Scientist: The target is a hemerythrin-like iron-binding protein from Fusibacter.

Target sequence: MLAWKREFEFGIPVIDDQHRRLIEIGGNLFELVNDDTRDDYFDEIVAMLRELEAYTVNHFEEEEALFDAVDYMGSMAHKFEHKIFVKKLEDFMSDLDAVDSNQKETLLNLLNFIADWLVLHIVKTDREYVPLLFAARK

Starting minibinder: MSEAEQLLERLERMLETLTEEIRELAKEAERTGDKELGRRIAEKAAAAQILIFLMIIVEIIKRQ

Modelled complex:
């Protein structure tokens, strides 16, 4: 059961409040699922994925606006990566809407895709972004 | 261990790593006043939010 833990606190109040609220929402949904004897929560899962999609698009837009404000030279490559991810996410969401069978497998494939993308994005961005920012600060 | 359980364990490890990285960046930002560290923190925090979304979804799938 997912619950707020002190290990999740970054020490940045705005971010910690956002994460605490998300965990609370997830906990409420999990309790609802636990009280139900049926195994048909596909619509609720899709709704959560739509919330994730909306959050991700909004975050990318905020990040890109910040990059534009400081004339970050790598911003076009970063925006391209964001567009590719959003496009693939939209394609997966369309596949989910069309699936009558294998829903669990399709969902796990999507979740693994998102997790894999996060790993690659974080590692690649750290290697490309940080050196460029250091050089730009001179 | 099921595929959902394996994914959940992976996501938990990723979140723990990100949390530690953000804490270290926050300490460095306080010490140096480097504004670019705030940008890195924000990006990692967004990744953490996505991880939490995924963990919630995997918990529900695991019950199914």
């Amino acid at each position: 059961m997912l619950a707020w833990k002190r290990e999740f606190e970054f020490g940045i109040p705005v971010i910690d409040d956002q994460h605490r609220r998300l965990i609370e929402i997830g906990g409420n949904l999990f309790e609802l699922v636990n009280d139900d004897t049926r195994d048909d929560y596909f619509d609720e899962i899709v709704a959560m994925l739509r919330e994730l999609e909306a959050y991700t698009v909004n975050h990318f837009e905020e990040e890109e606006a910040l990059f534009d404000a400081v004339d970050y030279m790598g911003s076009m490559a970063h925006k391209f990566e964001h567009k590719i991810f959003v496009k693939k996410l939209e394609d997966f969401m369309s596949d989910l809407d069309a699936v009558d069978s294998n829903q669990k497998e399709t969902l796990l494939n999507l979740l693994n895709f998102i997790a894999d993308w996060l790993v690659l994005h974080i590692v690649k961005t750290d290697r490309e972004y940080v050196p460029l920012l250091f050089a730009a600060r001179k | 261990m099921s595929e959902a359980e394996q994914l959940l364990e992976r996501l938990e490890r990723m979140l723990e790593t990100l949390t530690e990285e953000i804490r270290e960046l926050a300490k460095e930002a306080e010490r140096t006043g480097d504004k670019e560290l705030g940008r890195r923190i924000a990006e990692k925090a967004a990744a953490a939010q996505i991880l939490i979304f995924l963990m919630i979804i995997v918990e529900i799938i695991k019950r199914q």

All structures and binding changes here are computed predictions, not measurements.

The first round makes T19S and L54M in the binder. T19 touches target F10, and L54 target I114 and A115. How does affinity respond?

Colleague: Predicted affinity increases, making this the current lead. S19 still touches F10, while M54 keeps both contacts and adds target L111. Flexible methionine may fit that hydrophobic patch better, but neither substitution is tested alone.

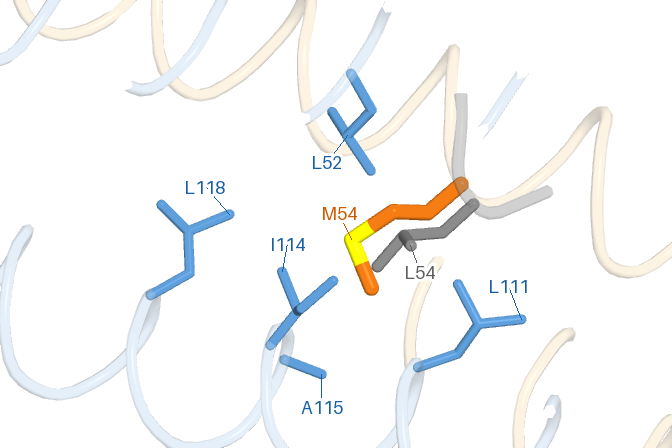
L54M, old side chain gray and new orange, with target L52, L111, I114, A115 and L118 in blue. Each close-up shows one of several predicted models, with close polar atoms joined by dashes; some don't hold up in repeat predictions, and the text doesn't count them.

Scientist: Binder E16 lies near the like-charged target E7, and A46 against target H59. Do E16P and A46S affect binding at all?

Colleague: Yes, they weaken predicted binding and are dropped. P16 touches target E7 and F8, and S46 hydrogen-bonds to H59. Proline may disturb the first helix, or the hydroxyl may be costly to bury.

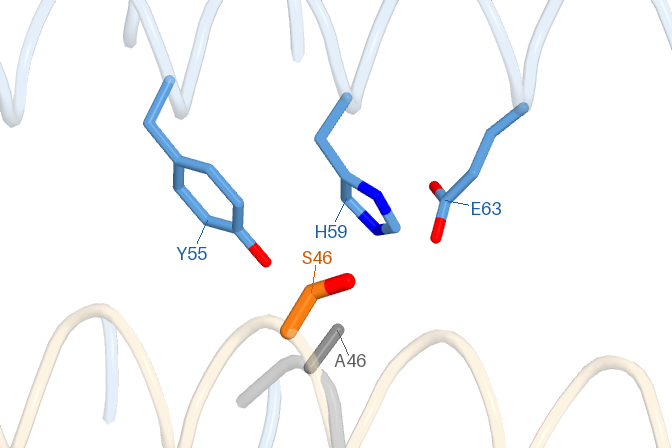
A46S beside target Y55, H59 and E63.

Scientist: Binder K44, in the second helix, forms a salt bridge with target D126. Is K44R at least as good as the current lead?

Colleague: Yes, it is predicted to surpass it, and is kept. Arginine preserves the bridge and also rests against target I122, so its broader tip probably adds packing to the charge pairing.

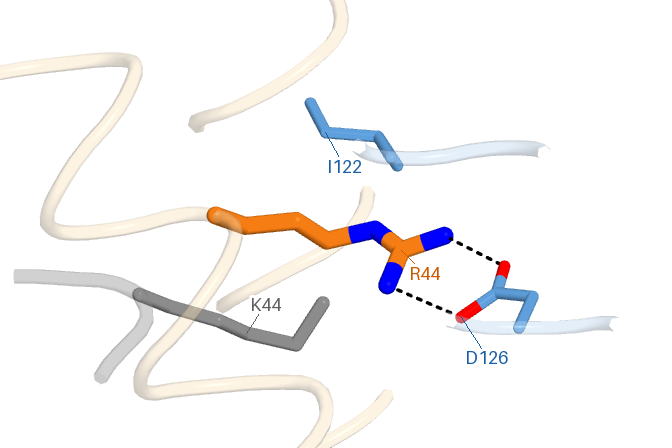
K44R with target I122 and D126.

Scientist: Binder R23 sits near the target's positive R6, and R63 against target F30. What is the effect of R23I with R63S?

Colleague: Predicted affinity shows no discernible change, so neither stays. I23 grazes target F10, while S63 keeps F30 and hydrogen-bonds to target N34. Removing the like-charge pairing brings no evident benefit in this combination.

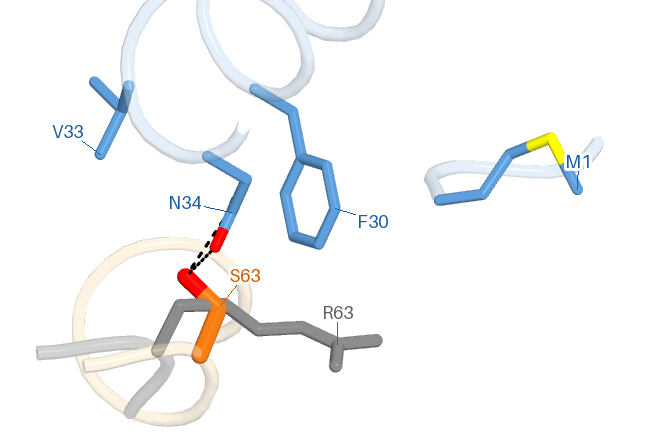
R63S with target M1, F30, V33 and N34.

Scientist: Binder L11 only brushes target A115. Does L11F do anything?

Colleague: Not really, it is predicted to be neutral, and leucine stays. The ring meets target L111 and A115, but losses elsewhere, including binder M14's contact with target V119, may offset that.

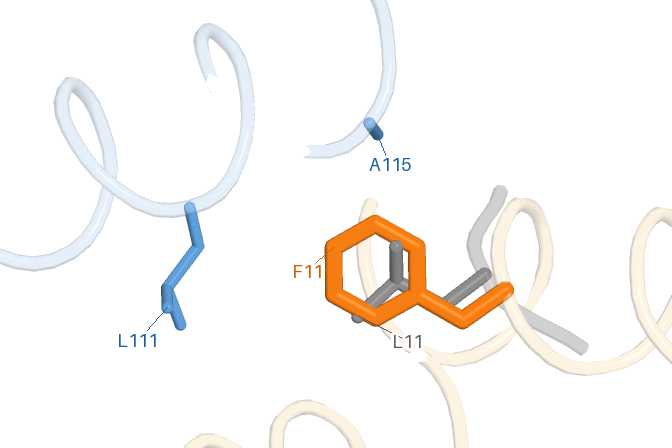
L11F beside target L111 and A115.

Scientist: Binder L18 hardly reaches target I122. Does L18I hold up against the current lead?

Colleague: It matches it in the predictions, without replacing it. Isoleucine sits more firmly against I122, apparently too small a change to matter.

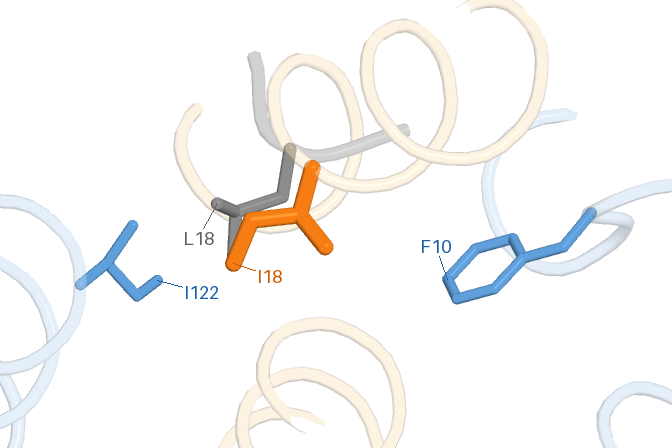
L18I with target F10 and I122.

Scientist: Binder E43 touches target T125 and lies near the target's negative E63. Evaluate E43V.

Colleague: There is no discernible effect on computed affinity, so glutamate remains. Valine contacts target I122 and T125. Perhaps the repulsion it removes costs little.

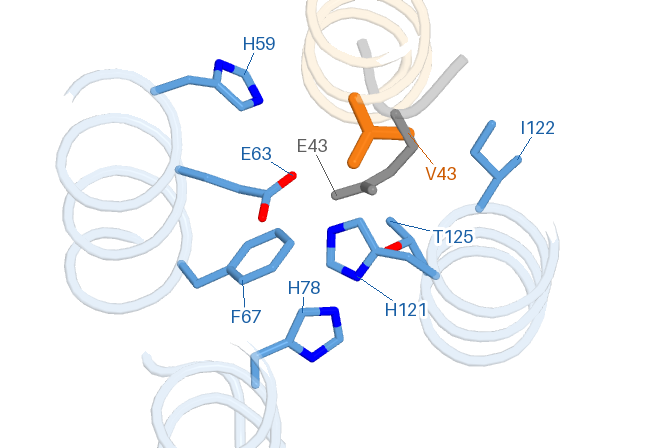
E43V among target H59, E63, I122 and T125.

Scientist: Binder E36 leans on target Y129. Does E36S change binding?

Colleague: Not in the predictions, and it is set aside. Serine just skims target L133, suggesting the Y129 contact is dispensable.

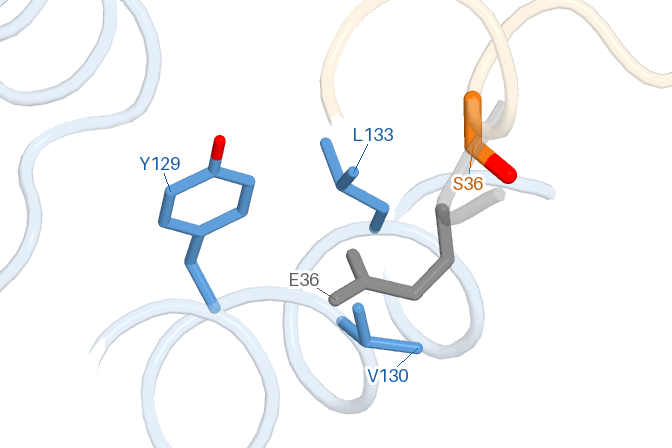
E36S near target Y129, V130 and L133.

Scientist: Back to binder E43, beside target E63 and T125. Does E43L meet the current lead's standard?

Colleague: Yes, but only as a predicted tie, so it isn't adopted. Leucine touches target I122 and T125 as valine does, and its extra bulk seems to add nothing.

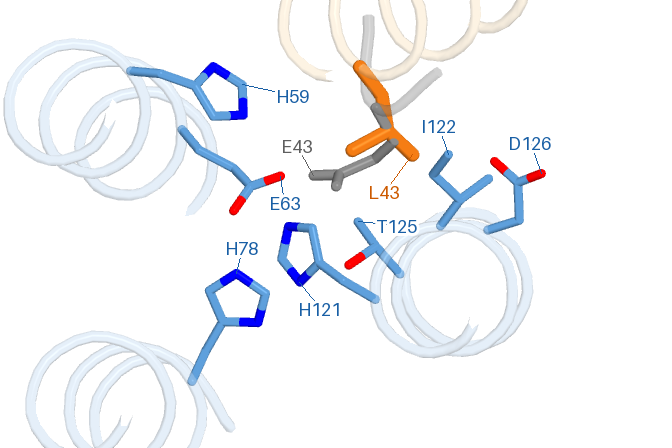
E43L with target E63, I122 and T125.

Scientist: Binder R39, early in the second helix, rests on target Y129. What does R39F do to affinity?

Colleague: Predicted affinity increases, and this becomes the current lead. Phenylalanine nestles among target L66, T125, V130, L133 and F134. That largely hydrophobic patch probably suits an aromatic ring better than a charge.

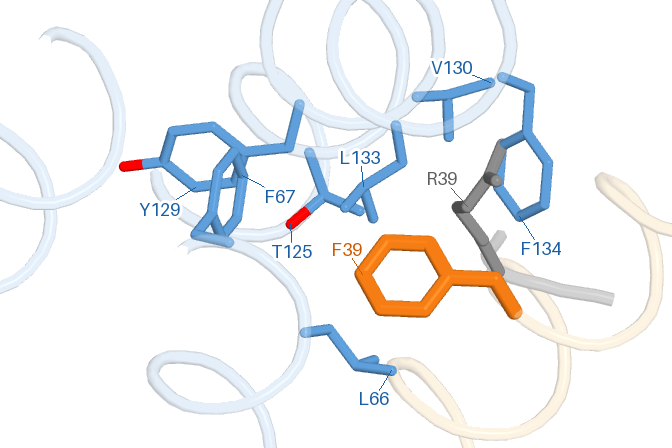
R39F among target L66, T125, Y129, V130, L133 and F134.

Scientist: Binder E43 now also hydrogen-bonds to target H59, while binder F53 contacts target L22, M48, E51, L52 and Y55. Do E43L and F53M make a difference?

Colleague: Not really, the pair is modelled as neutral and left out. L43 trades the hydrogen bond for contact with target I122. M53 retains L22, E51 and L52, which may be packing enough.

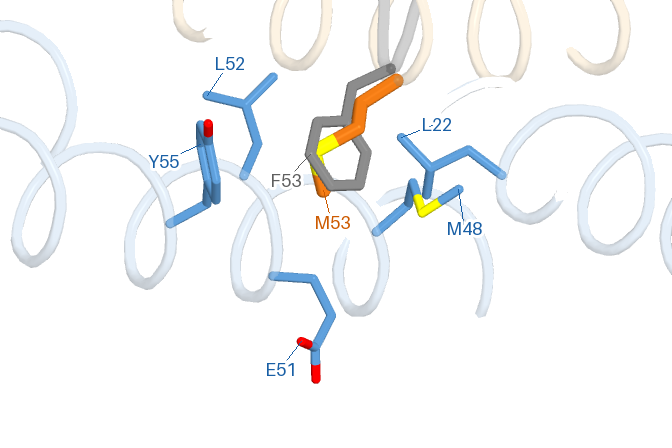
F53M with target L22, M48, E51, L52 and Y55.

Scientist: F53V replaces that same well-surrounded binder ring. I need to at least equal the current lead. Does it clear that bar?

Colleague: Yes, predicted binding matches, though phenylalanine stays. Valine retains only target L52, and the contacts don't explain why losing so much is tolerated.

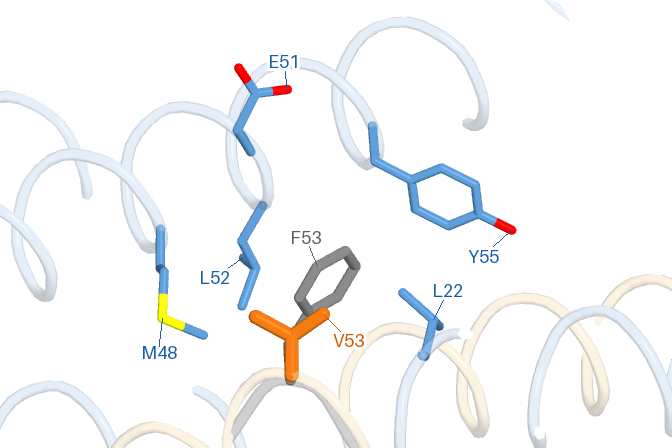
F53V with target L22, M48, E51, L52 and Y55.

Scientist: Evaluate E43L alone, now that binder E43 engages target H59, E63 and T125.

Colleague: Computed affinity is about the same, so the current lead stands. Leucine again meets target I122 and T125. That packing and the charge relief may balance the lost hydrogen bond.

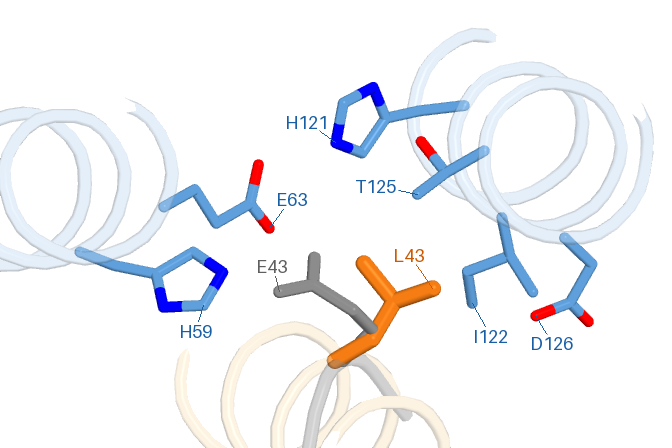
E43L near target H59, E63, I122 and T125.

Scientist: Binder R10 hydrogen-bonds to target N112 and pairs with target D116. Both it and binder M14 touch target A115. Do R10K and M14Q alter binding?

Colleague: No, they are predicted to be neutral, and aren't kept. Both positions lose A115, but lysine preserves the two polar interactions and Q14 touches target V119, which probably suffices.

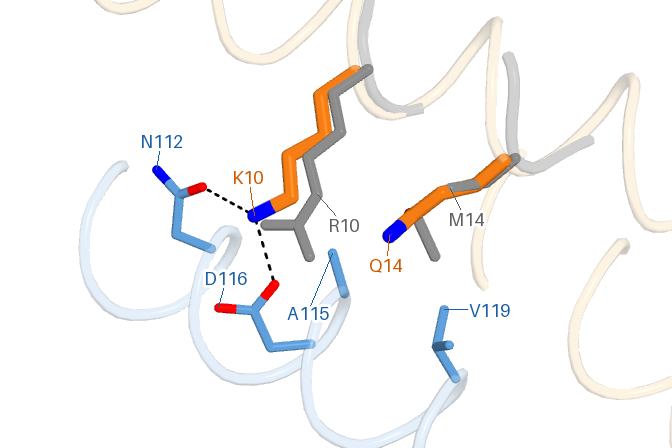
R10K and M14Q with target N112, A115, D116 and V119.

Scientist: Binder R40 bridges to target D126 and touches target V130, while E43 still bonds to target H59. Is R40K with E43L as good as the current lead?

Colleague: Yes, it draws level in the predictions, without taking over. K40 touches D126 but loses the salt bridge and V130, and L43 meets target I122 and T125. That bridge seems expendable here.

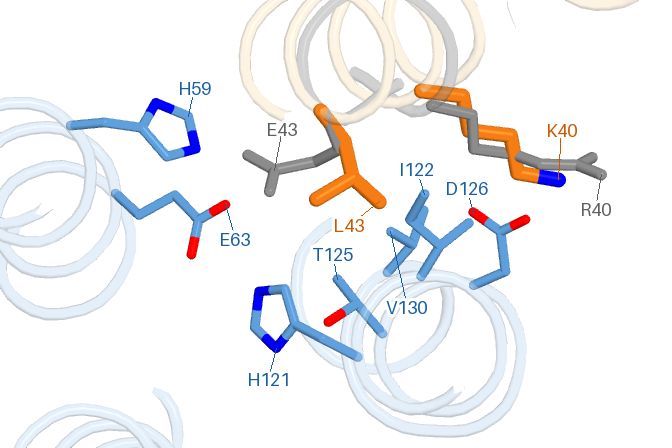
E43L and R40K with target H59, I122, T125, D126 and V130.

Scientist: Binder I22 contacts target F10, and Q49 sits against target H19, L22 and Y55. How do I22F and Q49T affect affinity?

Colleague: Predicted affinity increases, and both are carried forward. F22 has no lasting target contact, while T49 keeps glutamine's neighbours and adds a hydrogen bond to H19. That bond may explain the gain, but an indirect contribution from F22 remains possible.

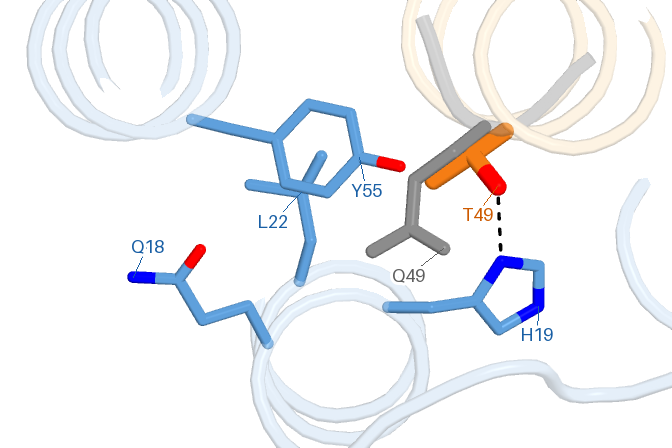
Q49T with target Q18, H19, L22 and Y55.

Scientist: Binder R40 still engages target D126 and V130, and A47 touches target I122. Do R40V and A47D do anything to binding?

Colleague: Yes, they greatly weaken predicted binding and are discarded. V40 keeps V130 but loses the bridge, while D47 touches I122 and hydrogen-bonds to target H59. Since losing that bridge is tolerated with lysine, burying aspartate's charge is the likelier cause, though it isn't isolated.

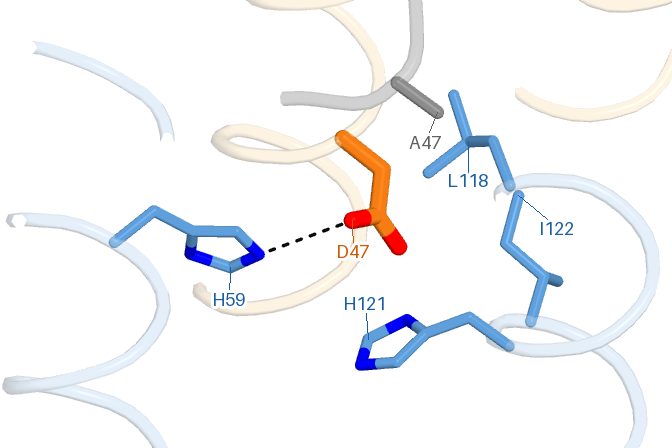
A47D among target H59, L118, H121 and I122.

Scientist: Which design is best overall?

Colleague: The one carrying T19S, I22F, R39F, K44R, Q49T and L54M. It is predicted to bind far better than the start, with a confidently modelled interface.

Final sequence: MSEAEQLLERLERMLETLSEEFRELAKEAERTGDKELGFRIAERAAAATILIFMMIIVEIIKRQ

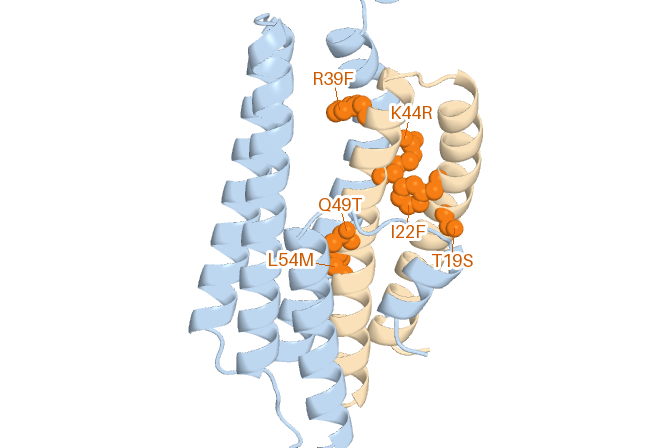
The final complex, target pale blue and binder pale orange, with side chains that differ from the start as orange spheres.

Scientist: What does this target want from a binder?

Colleague: The predictions favor a second helix with a hydrophobic face, where binder I50, L51, M54, I57, I60 and I61 meet the target's helices. The clearest gains are binder F39, an aromatic ring in the patch around target L66 and F134, and R44, which combines a salt bridge to target D126 with packing. Methionine at binder 54 and a hydrogen-bonding threonine at 49 look useful, though each arrives with another substitution.

On the first helix, either arginine or lysine at binder 10 pairs with target D116. Binder 53 tolerates smaller hydrophobic residues, and extra hydrophobic contact at 11, 18 or 43 brings no predicted gain. On the evidence of paired substitutions, the predictions favor keeping alanine at binder 46 and 47, avoiding proline within the first helix, and above all avoiding aspartate at 47 together with valine at 40.